# Reading an antibody interface with CsgG

The target is the curli production assembly/transport component CsgG: MRQFIFCFLLFTQVATATAEVTPSLNSDVIRERFGSYGVEVLSQSDEIRVANLFSGEANSKVSRTLAVTVFVLPRDSRLDASDQVIRAGGSIGASLRTAGFVVDKRVLLDTEVTTGSGFVALSNHTVGTRTQLKTRVYALYAVEGDEAIPYAVIAEAYHPEHAPPPFDERTTDPMLVDSAEKALRHLKTLMQEVAVSPAA

The starting antibody Fv, numbered sequentially along each chain, is: VH: EVQLVQSGGGLVQPGRSLRLSCTASGFTFSDYRMSWVRQAPGKGLEWVGFIRSKDFGYTTEYAASVKGRFTISRDDSKSIAYLQMNSLKTEDTAVYYCTRQDGPFDYWGQGTLVTVSS VL: DVVMTQSPLSLPVTPGEPASISCRSSQSLLYGKGINGLDWYLQKPGQSPQLLIYLASTRFSGVPDRFSGSGSGTDFTLKISRVEAEDVGVYYCMQRLHSFKYTFGPGTKVDIK

Computed backbone of the complex, before any changes:
């Protein structure tokens, strides 16, 4: 059994050897950059989840990502346990990683969407209406060994202070493009201004 | 309610051109892919092509039978999709349907007959 | 190219009885572990086609639950649990997997006996 000093040296060498690749999960980036991370599910059906990925607490909550998830259905049964956690309000990437999957993301589209009053409120008024938000639509896979299992297509609009790192991998898979179009349409609808109480 | 209203068909001679129009209402037209599907008299359905939404760069795809002769375009400000058919052949005789694509073809126009005959 | 076939090509029915239509593809329509890129359309006499079922088994909005789709890979079935007079027409399957070469089956004409 190695002593603590040898474990530290071996951990340093192992960390150097194993630190070459892992894309940061959006949850990790938000937590690291803004000091906290939470998920608020705004609506959910069997096919679509709308979630606010935020930083801050109670009265200082700021939306860092508004996310529309189009789930791959029917789901591969190996993802059932993770899916249950996710549908109960869990973070998608973090839940899959906790289950032992490597999370792989492939970009379908980079674009911009214009904010309406909904995002202004979610960002605690740190973003105005008619602001262009960087938006990414991507396919998310759970990787087990050599197999990449498709889980969802996700459209994410980012707070201006939270630009995601670029992904290098892209896909033009026709089935995933269909889901990407649906996810983006839903996201754009959510961004539309709702003039219920503008002055409050 | 989603509606697709078509116009522009008729009788034309081989080698001539014709443009079909498809006017959309009841949905945000600029966010949807639009497809064209045709049906020769007494025959089945054949996909012709599509045009993607603005966010996807207005890119187009065509069936091999029409590629290079047909052009799909759109005017999002008017909510109109177009099918420009050039170098028409007698085998292009069909009812032409425009359809909204949301993965599958979920809503269809009434169809426009194009007859290519000398 | 993906070739789609349907059986039977003509299906005489009695209202109130079940009906079943088979669709087969020359290549697997299975994407990943559970998505099948196959849709079903109905064209009633004198009308435009209408969507019934997408992704093999999901009913489109407003489609009665007497319509159901099943199958995977290369073999698919559309069932009508109790045929009504309004169900008369031509039923088409269509594949929409890979390279945007969408292809329809030849159609199954459902008609009253």

Every structure and every shift in binding described here is a computed prediction, not a measurement.

## The heavy-chain loops and the charged helix

Heavy-chain Asp31 pairs with target Lys188 and contacts Arg185, while heavy-chain Arg33 forms salt bridges with target Asp178 and Glu181. What happens with D31E and R33Y?

Predicted binding is sharply reduced, and the starting design remains the incumbent. The mutant cannot be placed reliably, but neutral tyrosine is probably a poor substitute for a cation facing two acids.

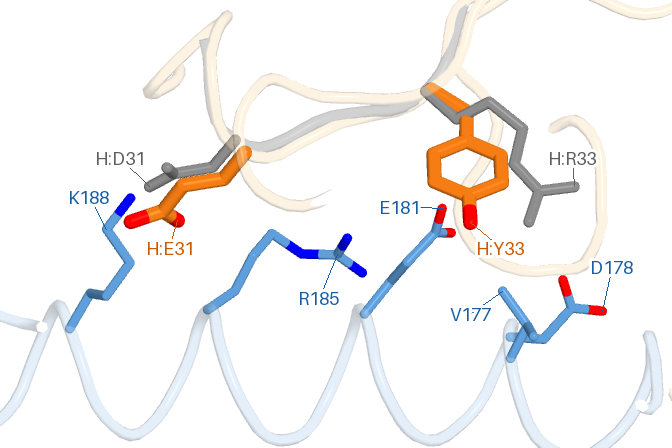
Heavy-chain R33Y and D31E are overlaid on the earlier pose near target Asp178, Glu181, Arg185 and Lys188, with old side chains gray, new ones orange and target residues blue. The close-ups each come from a single predicted structure, whose polar contacts are dashed; some don't hold up in repeat predictions, and the text doesn't count them.

Light-chain Arg96 also pairs with target Asp178. What if light-chain R96S accompanies heavy-chain D31G, opposite target Lys188?

This is a far poorer predicted binder, with no dependable pose. Each change removes a salt-bridging group, so either could be responsible.

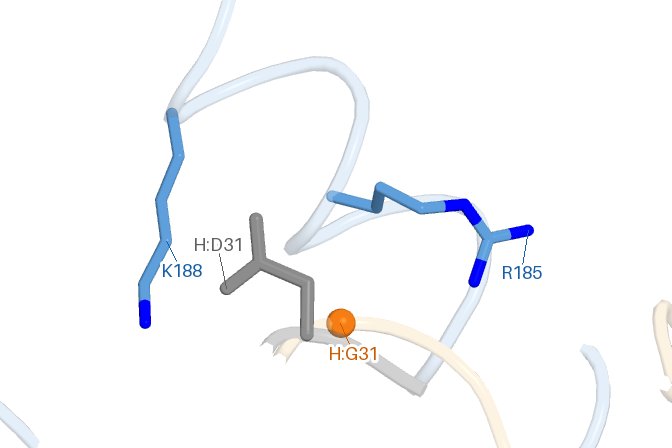
Heavy-chain D31G is shown with target Arg185 and Lys188.

Heavy-chain Asp102 forms a salt bridge with target Arg185. How does D102W fare alongside heavy-chain R33N, at the position facing the two target acids?

The pair is predicted to be severely damaging. No convincing complex emerges, plausibly because charge pairing is lost at both sites.

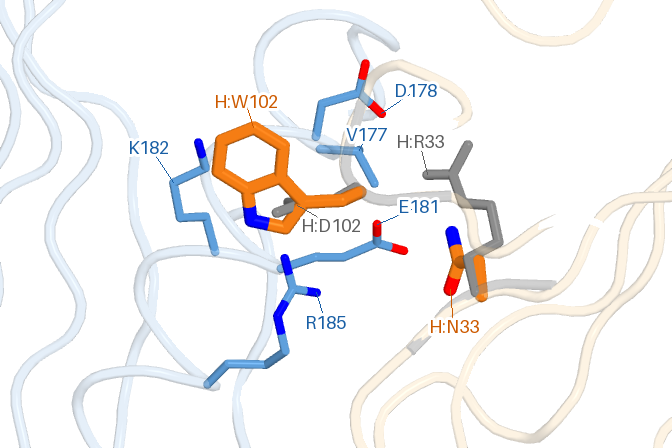
Heavy-chain R33N and D102W are overlaid on the earlier pose near target Asp178, Glu181 and Arg185.

Heavy-chain Asp55 rests on target Leu184 and pairs with Lys188. What follows from D55E together with heavy-chain D102S?

The modelled interface deteriorates greatly. Heavy-chain Glu55 keeps both partners, but Ser102 only grazes target Arg185, which also loses its backbone hydrogen bond from heavy-chain Asp31. The missing salt bridge is the likelier cause.

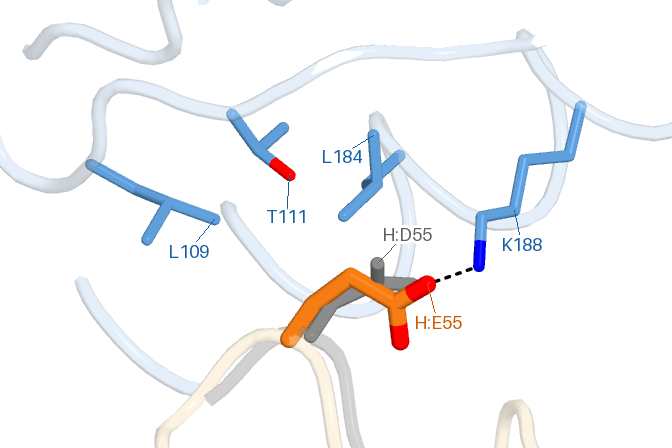
Heavy-chain D55E is shown with target Leu184 and Lys188.

And if those heavy-chain partners of target Lys188 and Arg185 instead undergo D55L and D102G?

Predicted binding falls steeply, and the pose is uncertain. Presumably neither neutral residue can stand in for an acid opposite these basic side chains.

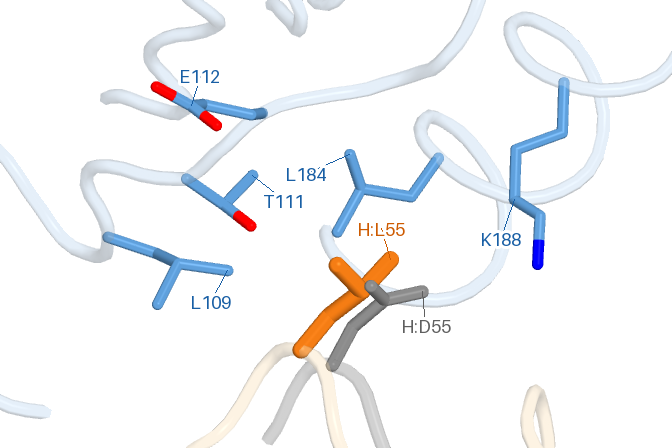
Heavy-chain D55L appears beside target Thr111, Leu184 and Lys188.

## CDR-L1 and the heavy-chain loops

Heavy-chain Tyr32 lies against target Arg185, and light-chain Gly34 just brushes target Pro74. What do Y32W and G34T do?

Predicted binding is improved, and this mutant becomes the incumbent. Heavy-chain Trp32 still lies against target Arg185, although heavy-chain Asp31 loses its backbone hydrogen bond there. Light-chain Thr34 hydrogen-bonds to the backbone of target Pro74 and nestles against Pro74 and Asp76. That new foothold may explain the gain, but neither change is tested alone.

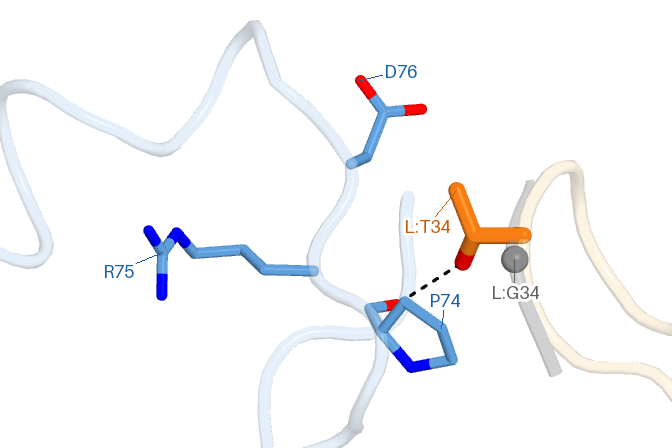
Light-chain G34T is shown with target Pro74, Arg75 and Asp76.

Heavy-chain Arg52 scarcely reaches target Val177 and Glu181, while light-chain Lys33 pairs with target Glu147 near the like-charged Arg78. How about R52S with K33R?

Together they are predicted to boost binding, and both carry forward. Heavy-chain Ser52 makes no lasting contact, but heavy-chain Asp55 gains a hydrogen bond to target Thr111. Light-chain Arg33 keeps the salt bridge and lies against target Arg78 despite their shared charge. Added packing, a resettled CDR-H2 or both could account for this.

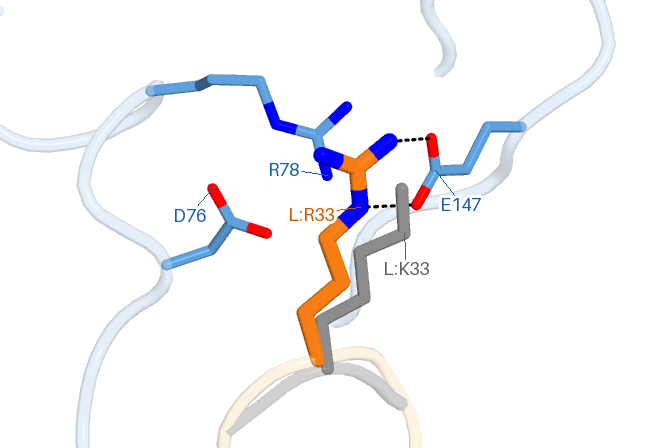
Light-chain K33R appears among target Asp76, Arg78 and Glu147.

## Around target Asp178 and its neighbours

Heavy-chain Gly103 skims target Asp178, a salt-bridge partner of heavy-chain Arg33. What comes of combining G103E and R33N?

The mutant is a much poorer predicted binder and finds no reliable pose. Removing a cation while adding an acid probably sets up repulsion at this acidic patch.

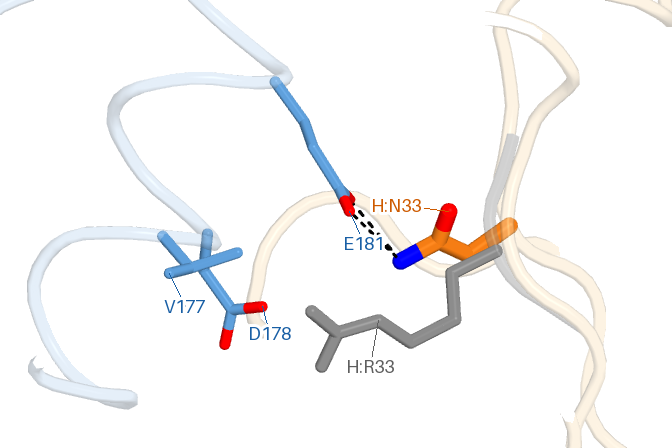
Heavy-chain R33N is shown with target Val177, Asp178 and Glu181.

Heavy-chain Asp31 still pairs with target Lys188, and light-chain Leu97 leans on target Met175. What is the effect of D31N and L97V?

Predicted binding is essentially unchanged, so the incumbent stays. Heavy-chain Asn31 hydrogen-bonds to target Lys188 and still contacts Arg185, while light-chain Val97 only grazes target Pro174 and Met175. Neither the charge nor the longer leucine seems essential.

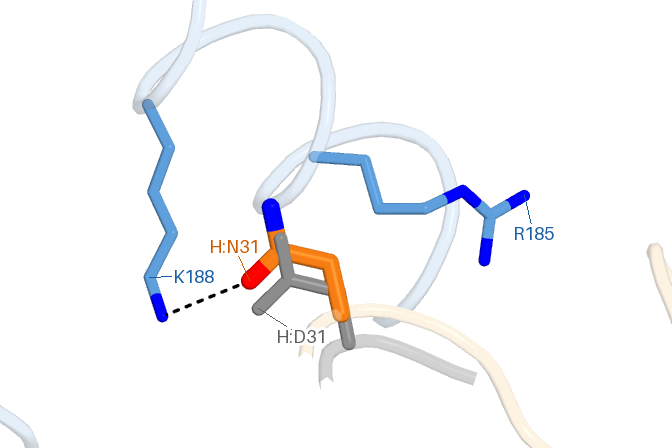
Heavy-chain D31N appears beside target Arg185 and Lys188.

Heavy-chain Asp55 now contacts target Thr111, Leu184 and Lys188. How does D55E do with heavy-chain G103L, next to target Asp178?

The modelled interface deteriorates markedly. Heavy-chain Glu55 keeps its partners, Leu103 presses on target Asp178, and hydrogen bonds appear elsewhere, though heavy-chain Arg33 loses its packing against target Glu181. The contacts offer no clear explanation; crowding a charged site with leucine is one possibility.

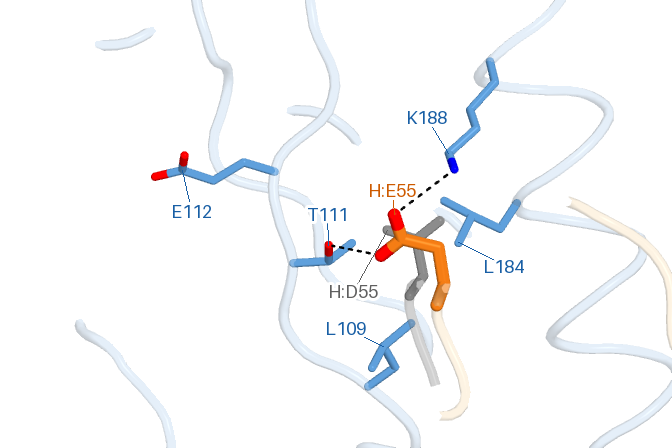
Heavy-chain D55E is shown with target Thr111, Leu184 and Lys188.

Light-chain Tyr31 hydrogen-bonds to target Tyr141 and Asp173 and sits against Pro150, Asp173, Met175 and Leu176. Light-chain Leu55 brushes target Leu73 and Met175. What about Y31F with L55V?

The pair is predicted to be tolerated, with no real gain, and is not kept. Light-chain Phe31 loses the hydrogen bonds but preserves the packing, Val55 stays peripheral, and light-chain Arg33 stops packing against target Arg78. The ring apparently matters more than its hydroxyl.

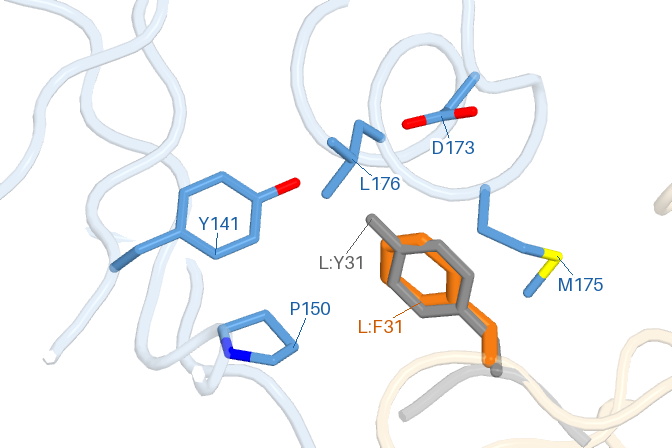
Light-chain Y31F appears among target Tyr141, Pro150, Asp173, Met175 and Leu176.

Back at target Asp178, bridged by heavy-chain Arg33 and skimmed by heavy-chain Gly103, what do R33G and G103D bring?

They are predicted to diminish binding greatly. Heavy-chain Gly33 forms no salt bridges. Heavy-chain Asp103 pairs with target Lys182 and makes a backbone hydrogen bond to Asp178, but both it and heavy-chain Asp102 now hold negative charge near that acid. Lost attraction and added repulsion probably outweigh the gains.

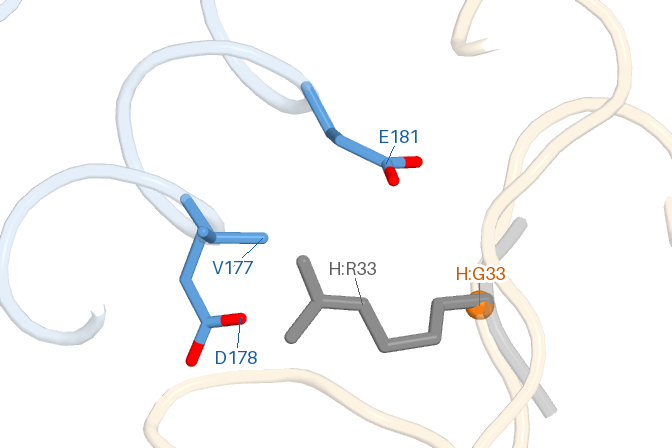
Heavy-chain R33G is shown with target Val177, Asp178 and Glu181.

Suppose the same heavy-chain glycine undergoes G103N, while light-chain R33L replaces the arginine contacting target Arg78 and Glu147. Which way does the prediction move?

Predicted binding is strongly reduced. Light-chain Leu33 touches target Glu147 without a salt bridge. Heavy-chain Asn103 makes a backbone hydrogen bond to target Asp178, which loses its bridge to heavy-chain Arg33. Either lost charge pair could be to blame.

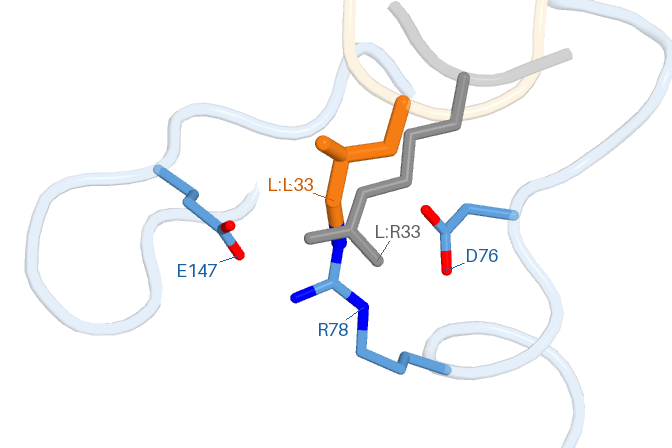
Light-chain R33L appears among target Asp76, Arg78 and Glu147.

Heavy-chain Phe56 covers target Leu109, Val177, Ala180 and Glu181, and heavy-chain Asp102 now bridges target Lys182 and Arg185. What happens under F56I and D102Q?

A far poorer predicted binder results. Heavy-chain Ile56 reaches only target Glu181, while heavy-chain Gln102 trades salt bridges for hydrogen bonds and packing. Both reduced hydrophobic cover and lost charge may contribute.

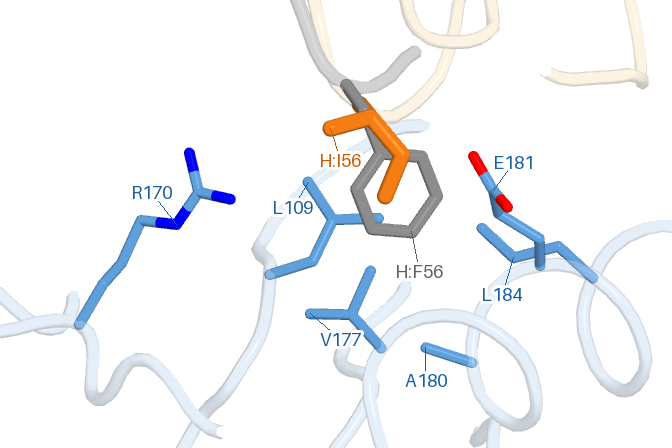
Heavy-chain F56I is shown with target Leu109, Val177, Ala180 and Glu181.

## The light chain and the target loops

Light-chain Tyr31 lies against the target surface around Met175, and light-chain Thr34 contacts target Pro74 and Asp76. How do Y31M and T34E fare?

They are predicted to be highly damaging, leaving no trustworthy pose. Methionine may not reproduce the ring's flat packing, and glutamate may be repelled by target Asp76.

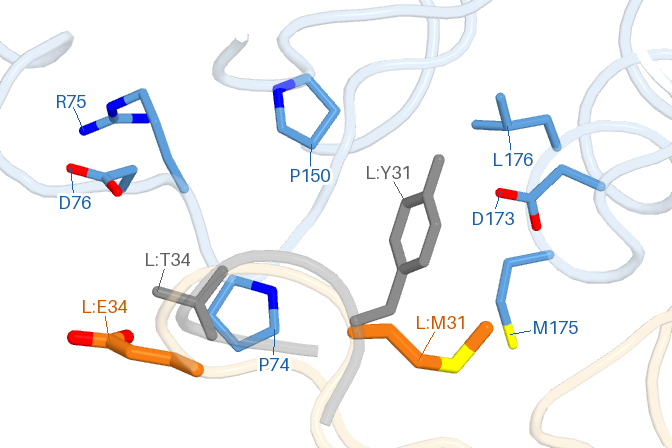
Light-chain Y31M and T34E are overlaid on the earlier pose near target Pro74, Asp76, Asp173 and Met175.

Light-chain Phe100 rests on target Thr172 and Pro174. What if F100N is joined by light-chain T34G, restoring glycine beside target Pro74?

The modelled interface deteriorates badly. Light-chain Gly34 loses the hydrogen bond and Asn100 makes no stable contact. New contacts from light-chain Arg33 to target Asp76 and light-chain Ser99 to target Pro174 seem too little to compensate.

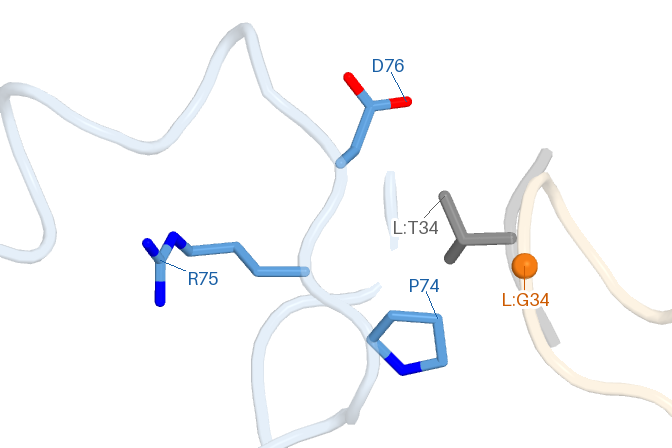
Light-chain T34G is shown with target Pro74, Arg75 and Asp76.

With light-chain Thr34 hydrogen-bonded to target Pro74 and light-chain Arg96 paired with target Asp178, what do T34M and R96M produce?

Predicted binding is reduced, though less drastically. Light-chain Met34 touches target Pro74, and light-chain Met96 touches target Met175. Nonpolar packing probably repays only part of the lost hydrogen bond and salt bridge.

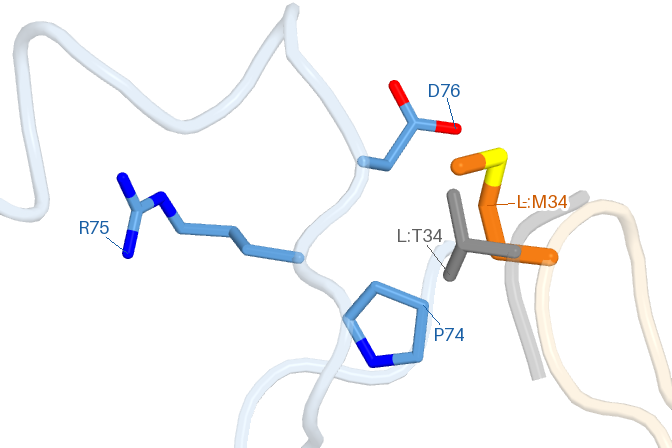
Light-chain T34M appears beside target Pro74, Arg75 and Asp76.

## The whole interface

The best design carries heavy-chain Y32W and R52S with light-chain K33R and G34T, and is a far better predicted binder than the start: VH: EVQLVQSGGGLVQPGRSLRLSCTASGFTFSDWRMSWVRQAPGKGLEWVGFISSKDFGYTTEYAASVKGRFTISRDDSKSIAYLQMNSLKTEDTAVYYCTRQDGPFDYWGQGTLVTVSS VL: DVVMTQSPLSLPVTPGEPASISCRSSQSLLYGRTINGLDWYLQKPGQSPQLLIYLASTRFSGVPDRFSGSGSGTDFTLKISRVEAEDVGVYYCMQRLHSFKYTFGPGTKVDIK

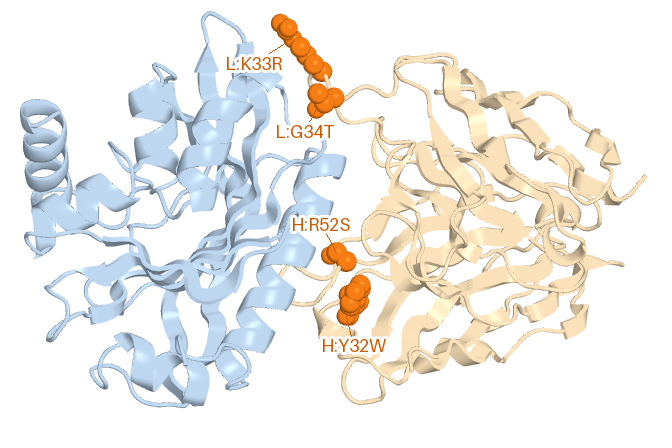
The final complex shows the target in pale blue and the binder in pale orange, with changed side chains as orange spheres.

What does CsgG want from a binder? The predictions favor matched charges along its helix: heavy-chain Arg33 against target Asp178 and Glu181, light-chain Arg96 against Asp178, and heavy-chain Asp102 and Asp55 facing target Lys182, Arg185 and Lys188. They also favor aromatic rings at heavy-chain 32 and 56 and light-chain 31 and 100, a small hydrogen-bond donor at light-chain 34 for the target Pro74 backbone, and a cation at light-chain 33 for target Glu147.

There appears to be latitude in the charge at heavy-chain 31, the hydroxyl at light-chain 31 and side-chain length at light-chain 55 and 97. Because changes come in pairs, each assignment is an inference. Still, the predictions argue against neutralizing the central salt bridges, stripping away the rings, or replacing heavy-chain Gly103 with anything larger, even when the replacement adds contacts.